Side-chain choices for a minibinder against a Vibrio Lon N-terminal domain

A loop proline, flanked by leucine and isoleucine, is the landmark of this site on a Lon N-terminal domain-containing protein from Vibrio. The site also takes in a hydrophobic helical patch and a strand carrying arginines. The binder is a helical miniprotein of 68 residues. Nothing here has been assayed: the structures and all effects on binding are computed predictions.

Target sequence: MQESTSKNTQQAMVSNNLVPASTQQVHHNLAVFPLPIFLLPGGRQRLRIFEQKYLSMIAKAAEGKGFVIARSNKQQDFQTSTWGIKVAIVDFDMGEDNILEVDVEGVELVTLSNFSYQEDGLLIGSAMATEHWSKPDNSEPAQRLSGFLEKLFQEHQLIQSLYSHTKFDDPAWVCSRLIEILPISLDRKETFLSPNSFPSLVALLNEVVTGSTTKDEIS

Starting binder: MREIDYEEVFRALREAIEEGSFEKFRRVVEEKAEKYGIDPRILLMLYTKLFMEPGDERFLDFTEKFLS

A model of the two together, with the target as the first chain:
């Protein structure tokens, strides 16, 4: 009754069933949506969509293709950054002002290349998946951040309702959710895309949370 | 327990943003944060997550000014 079948199947299938790197690493002709937001894998964002090119993008993305959110950057060719977050649509709703509201979830960080414009003005590009933090350890300071985030979600059910599942025991998930909403510049947030940046992020978040939470008992 | 009326708050912020009035933006943030007993920084974080539109760069500028 040795698990030889499941063990052999597990190891052999994983190795032999890996999709060719070029197919899984590059997605061509993805829509690119420049926005001044910071979103990481597992994060959710509500977007309000009213321009026709983006309404058409959403209709196509709903068929499972997704799109990329990238930072606006007026100093770059095509006025967008060369990194982004590939997202999937997870919900739709119509707001009170009859504007489409779309909830998206970050799937993977990507680098962007081969930009061009469609006739309707929609930016498209090629997206290649990138790695993020190499070693997101669950240190004692990271565990404190988990408690803070969980309390924040409990106190503000509207934000919690964006998430069908939460991962409060996963330090990368917790710190990602916190950096997404931290009121610092996008330039500073981008420093935390580096694979080695996780300890520095934990330190920053603890400094901000500890220094700014002395008044939060009221809510 | 009654929740914060976030849409009313966020529309008031959007009106100040569209007018280009930092003073109106500041008053809305301070008054609504006090009314609901919420940290103004958390109120601004929630706007970012729930009510952002393309082109909301003025919101970022006003937020940086408010926090400075």

The binder's third helix makes most of the initial contacts. Its Lys49 forms a salt bridge with target Glu180 and hydrogen bonds with the backbone of target Arg44, Gln45 and Arg46, while its Leu46 and Leu50 rest on the helical patch. Each design makes one substitution in the binder and is compared with the working design, the best so far.

With Glu7→Thr, in the first helix, predicted binding stays level. The glutamate lies near the like charges of target Glu96 and Glu101, whereas threonine has no steady partner. Any repulsion relieved is apparently minor, and the starting sequence remains the working design.

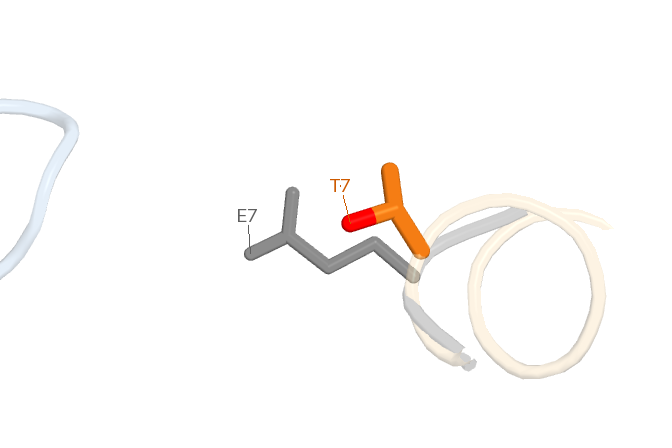
Glu7→Thr, with the old binder laid onto the new pose, the old side chain gray and the new one orange; target residues, blue in close-ups, are too distant to be drawn. These views use one predicted model apiece and draw its polar contacts as dashes; the text goes by what most predictions agree on, which may be fewer bonds.

The Met45→Glu variant, changed in the third helix, is predicted to bind far more strongly. Methionine touches target Ile181. Glutamate keeps that contact, adds Pro183 and forms a salt bridge with Lys189, while binder Ile42 moves from target His156 to Pro183. A polar residue may suit this border between hydrophobic and charged surface, though the gain cannot be assigned to any one contact. Glu45 is carried forward.

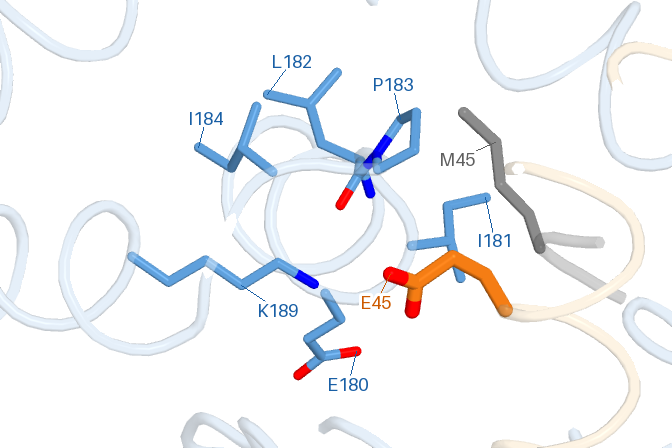
Met45→Glu beside target Ile181, Pro183 and Lys189.

Tyr6→Lys, in the first helix, is judged equivalent in predicted binding and is not kept. Both side chains lie against target Leu158, so the hydrocarbon portion of lysine can probably stand in for the ring.

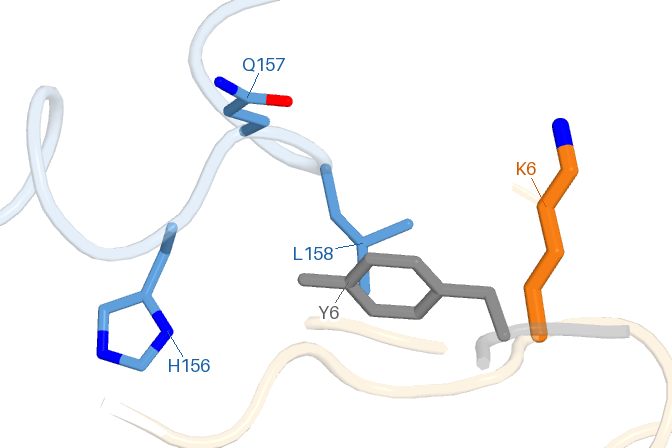
Tyr6→Lys with target His156, Gln157 and Leu158.

The computed effect of Glu57→Asp, in the fourth helix, is neutral. Glutamate forms a salt bridge with target Lys74, and the shorter aspartate has no lasting contact. That ion pair seems dispensable, as exposed ones often are. The working design keeps Glu57.

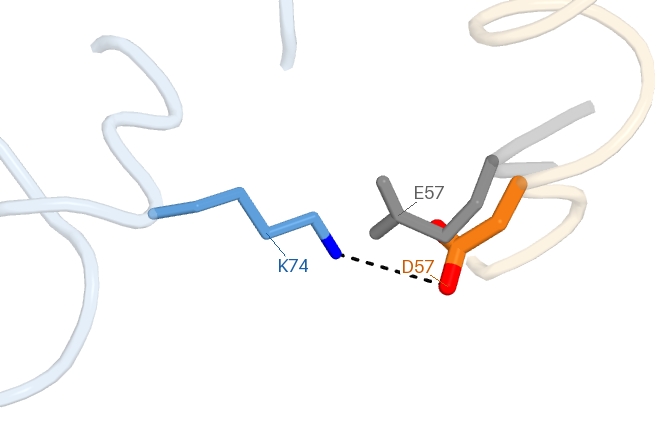
Glu57→Asp near target Lys74.

Given Ile42→Val, in the third helix, predicted binding rises. Valine sits on target Pro183 just as isoleucine does, with one carbon fewer. Elsewhere, binder Pro54 gains target Leu47 and binder Glu64 gains target Pro36, although Lys49 loses some packing. The smaller side chain may let the binder settle differently, but the local contact does not explain the gain. Val42 joins the working design.

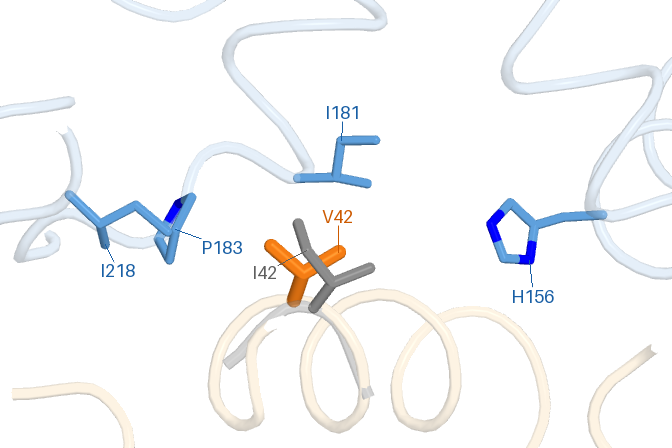
Ile42→Val among target His156, Ile181, Pro183 and Ile218.

The model suggests that Thr48→Ile, in the same helix, also binds more strongly than the working design. The backbone hydrogen bond to target Gln45 survives, and isoleucine adds packing against target Ile37. Both residues are beta-branched, but isoleucine is longer and lacks the hydroxyl, which plausibly suits a hydrophobic neighbor. Ile48 is carried forward with Val42 and Glu45.

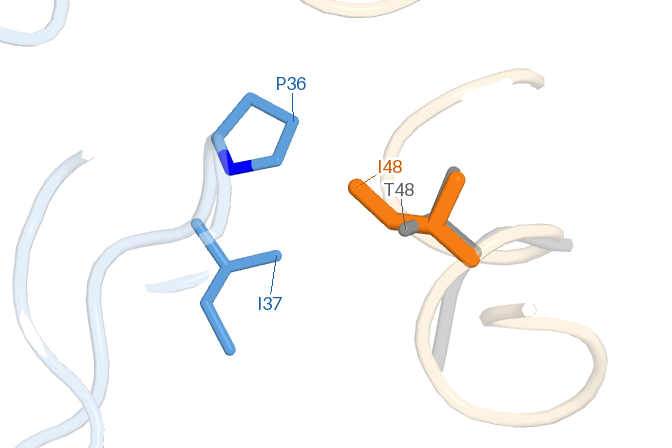
Thr48→Ile next to target Pro36 and Ile37.

Phe51→Leu, at the end of the third helix, is judged far worse in predicted binding and is discarded. Phenylalanine lies against target Arg48, while leucine only grazes Arg46 and Arg48. An aromatic face can pair favorably with arginine's flat, charged group, and leucine's inability to do so is a likely reason for the loss.

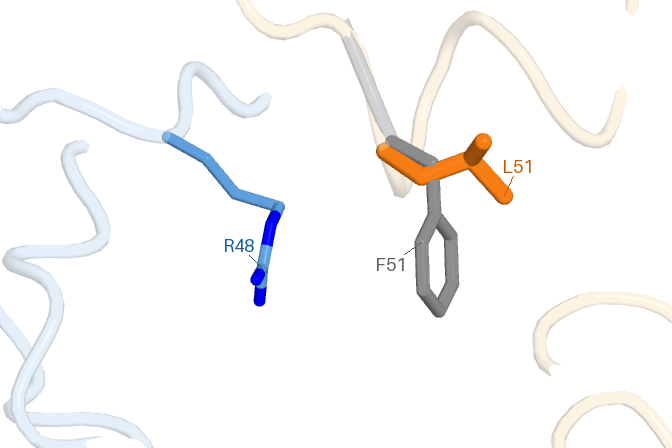
Phe51→Leu beside target Arg48.

The computed effect of Glu3→Trp, in the N-terminal loop, is a large reduction in binding. Glutamate touches target His156 and Gln157 and hydrogen bonds to the backbone of Gln157 and Leu158. Tryptophan instead meets target Phe148 and Leu152, and the binder takes a different pose. The bulky ring may favor another hydrophobic patch at the expense of the original fit. Glu3 stays.

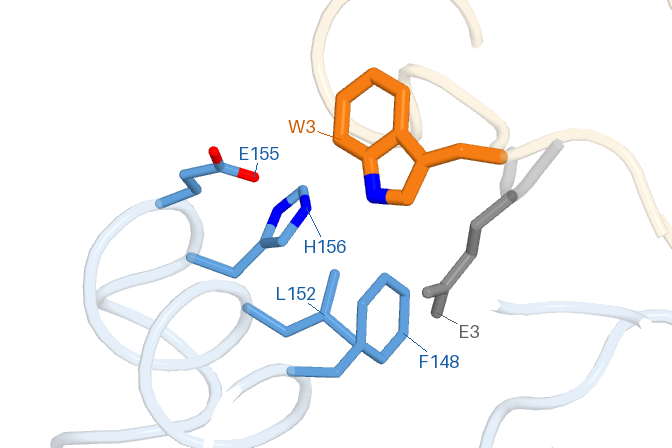
Glu3→Trp, with the old binder laid onto the new pose, near target Phe148, Leu152, Glu155 and His156.

With Asp39→Asn, in the loop before the third helix, predicted binding holds steady. Aspartate touches target Glu217. Asparagine keeps that contact, adds Pro183 and Asp216, and hydrogen bonds with the Asp216 backbone. These additions lie largely on the target's tail, whose likely mobility may limit their value. The substitution is not kept.

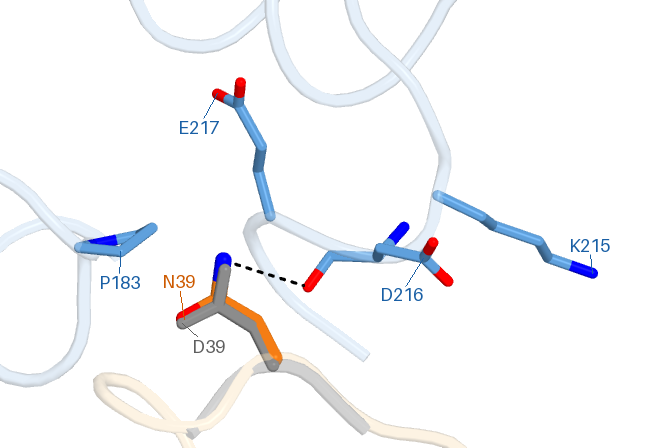
Asp39→Asn with target Pro183, Asp216 and Glu217.

The Leu60→Val variant, changed in the fourth helix, is expected to bind about as strongly as the working design, which stands. Leucine covers target Leu35 and Pro36, while valine reaches only Pro36. Binder Glu53 gains a salt bridge with target Arg48, and binder Glu3 loses its hydrogen bonds to the target backbone. Either these changes offset each other or none matters much alone.

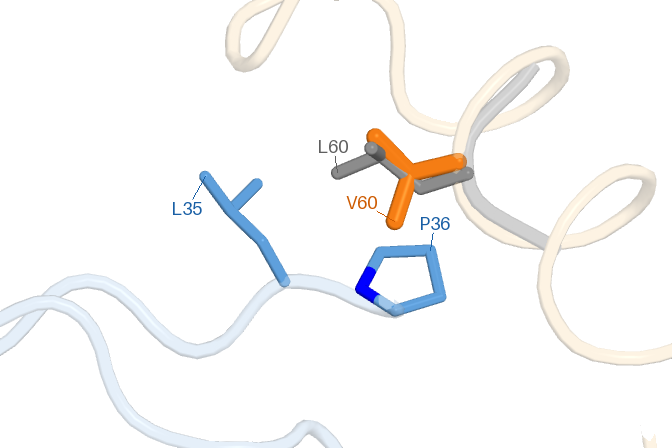
Leu60→Val against target Leu35 and Pro36.

Arg41→Glu, early in the third helix, is rated far worse in predicted binding and is dropped. Arginine rests on target Pro183 and hydrogen bonds to the Ile184 backbone. With glutamate the pose shifts, and the new side chain pairs with target Arg71 and touches Leu186. Reversing the charge probably disfavors the original seat by the loop, and the new salt bridge does not compensate.

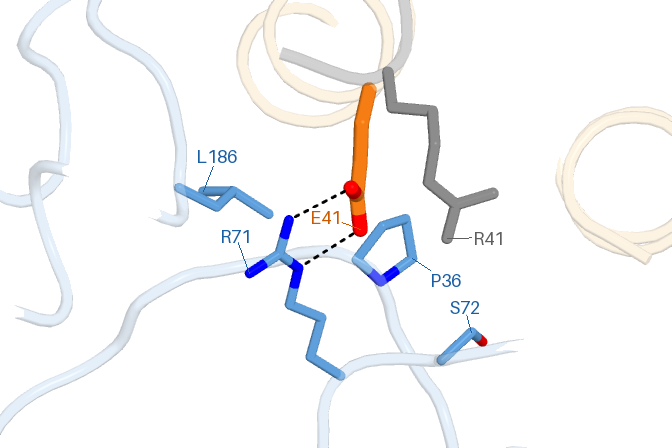
Arg41→Glu, with the old binder laid onto the new pose, near target Arg71 and Leu186.

The predicted effect of Leu50→Ile, in the third helix, is neutral, so Leu50 stays. Both isomers contact target Leu158, Ile159 and Leu162. This hydrophobic patch apparently accepts either branching pattern when size is preserved.

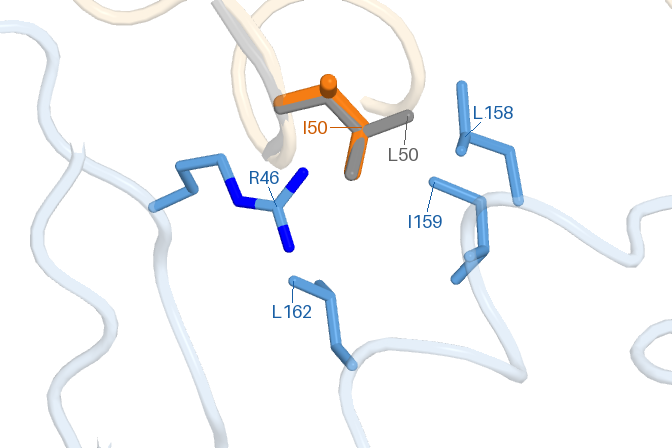
Leu50→Ile against target Leu158, Ile159 and Leu162.

Given Arg41→Lys, predicted binding stays level. Lysine keeps the packing on target Pro183 but loses the hydrogen bond to Ile184. Set beside the glutamate result, this suggests that a long, positive side chain matters more than that particular bond. The working design retains arginine.

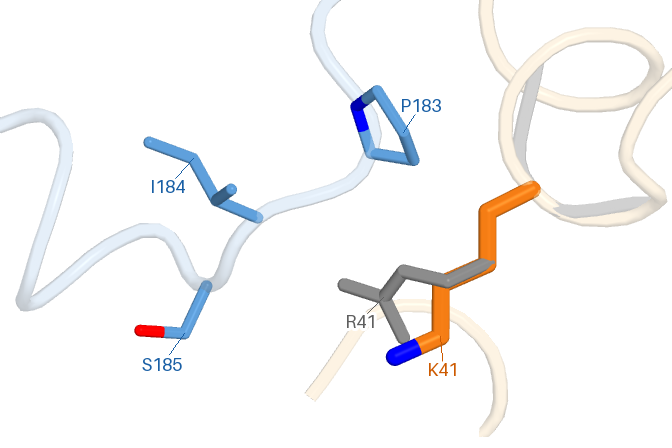
Arg41→Lys beside target Pro183, Ile184 and Ser185.

The model has Glu45→Arg binding about as strongly as the working design. Arginine still touches target Ile181, but trades the Lys189 salt bridge for a like-charge encounter and hydrogen bonds to the backbone of Leu182 and Ile184. Those bonds may compensate, or the salt bridge may count for little. Glu45 stays.

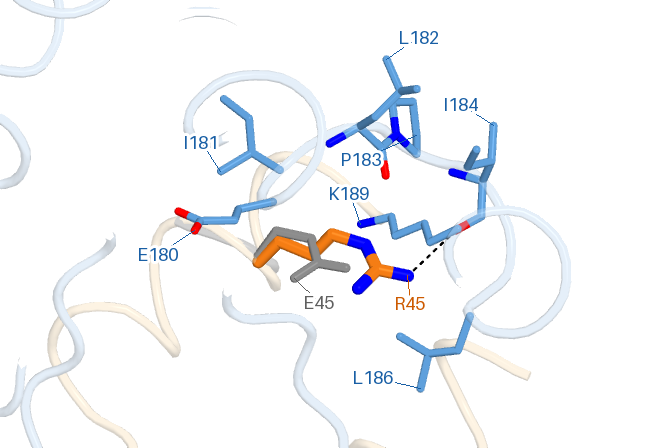
Glu45→Arg with target Ile181, Leu182, Ile184 and Lys189.

Glu45→Ser is judged equivalent in predicted binding and is not adopted. Serine keeps only the contact with target Ile181, though a few new contacts appear elsewhere. Since acidic, basic and small neutral residues fare alike, the Lys189 salt bridge looks unnecessary. The earlier gain may owe more to replacing methionine with something polar.

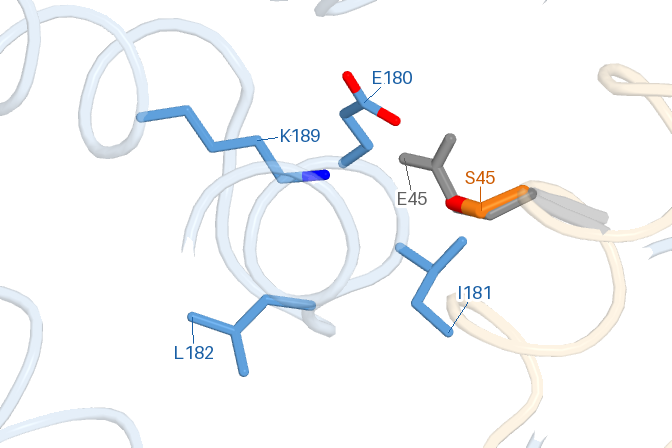
Glu45→Ser near target Ile181 and Lys189.

The computed effect of Asp39→Tyr is neutral. Tyrosine retains the contact with target Glu217 and adds Pro183. As with asparagine, the extra contact brings no evident benefit, which suggests a permissive loop position. Asp39 remains.

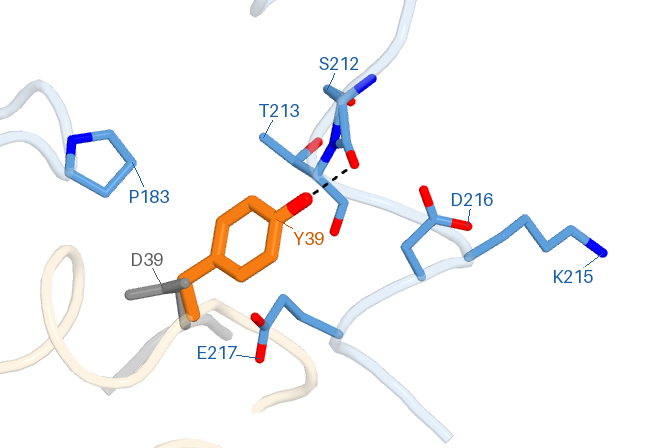
Asp39→Tyr with target Pro183, Asp216 and Glu217.

With Arg41→Tyr, predicted binding drops sharply. Tyrosine still lies on target Pro183 but loses the Ile184 hydrogen bond. Lysine lacks that bond too and is tolerated, so the likelier cause is the missing positive charge or the stiff, bulky ring. Arg41 is kept.

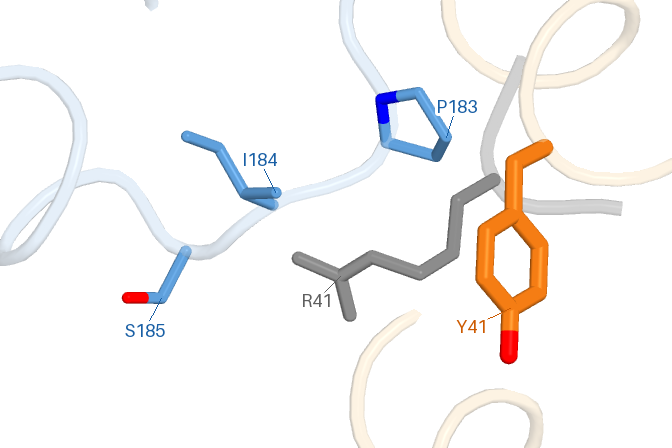
Arg41→Tyr beside target Pro183, Ile184 and Ser185.

The Leu46→Val variant, changed in the middle of the third helix, is predicted to bind less strongly and is set aside. Leucine spans target His156, Ile159 and Ile181, whereas valine reaches only Ile159. The shorter side chain probably leaves this hollow underfilled.

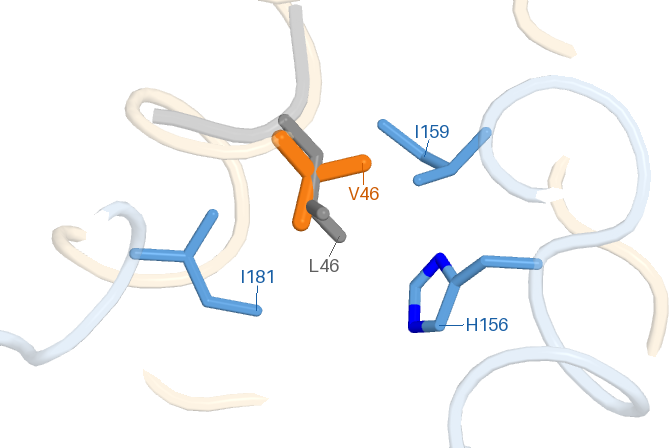
Leu46→Val among target His156, Ile159 and Ile181.

The best design overall combines Ile42→Val, Met45→Glu and Thr48→Ile. It is predicted to bind far better than the starting sequence, and its modelled interface is confident.

Final binder: MREIDYEEVFRALREAIEEGSFEKFRRVVEEKAEKYGIDPRVLLELYIKLFMEPGDERFLDFTEKFLS

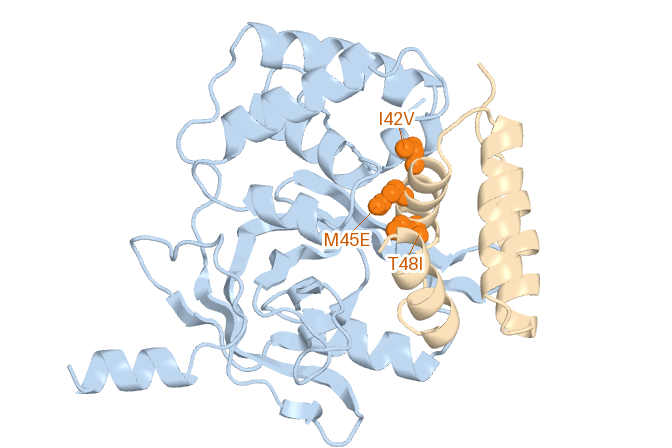
The whole final complex, with the target pale blue, the binder pale orange and the side chains that differ from the start shown as orange spheres.

The predictions favor a binder whose third helix carries the interface. Near target Pro183, they prefer a flexible, positive side chain at binder position 41, valine over isoleucine at 42, and a polar residue of any charge at 45. They favor hydrophobic side chains at 46, 48 and 50: leucine to span target His156, Ile159 and Ile181, isoleucine to reach target Ile37, and either one on the patch around target Leu162. Position 51 does best with its aromatic ring against target Arg48. Binder Lys49 links the target's strand to Glu180, though no substitution tests it.

Binder positions 6, 7, 39, 57 and 60 tolerate the substitutions tried, and an added contact or salt bridge is no guarantee of better predicted binding. The predictions argue against tryptophan at 3, glutamate or tyrosine at 41, methionine at 45, valine at 46 and leucine at 51.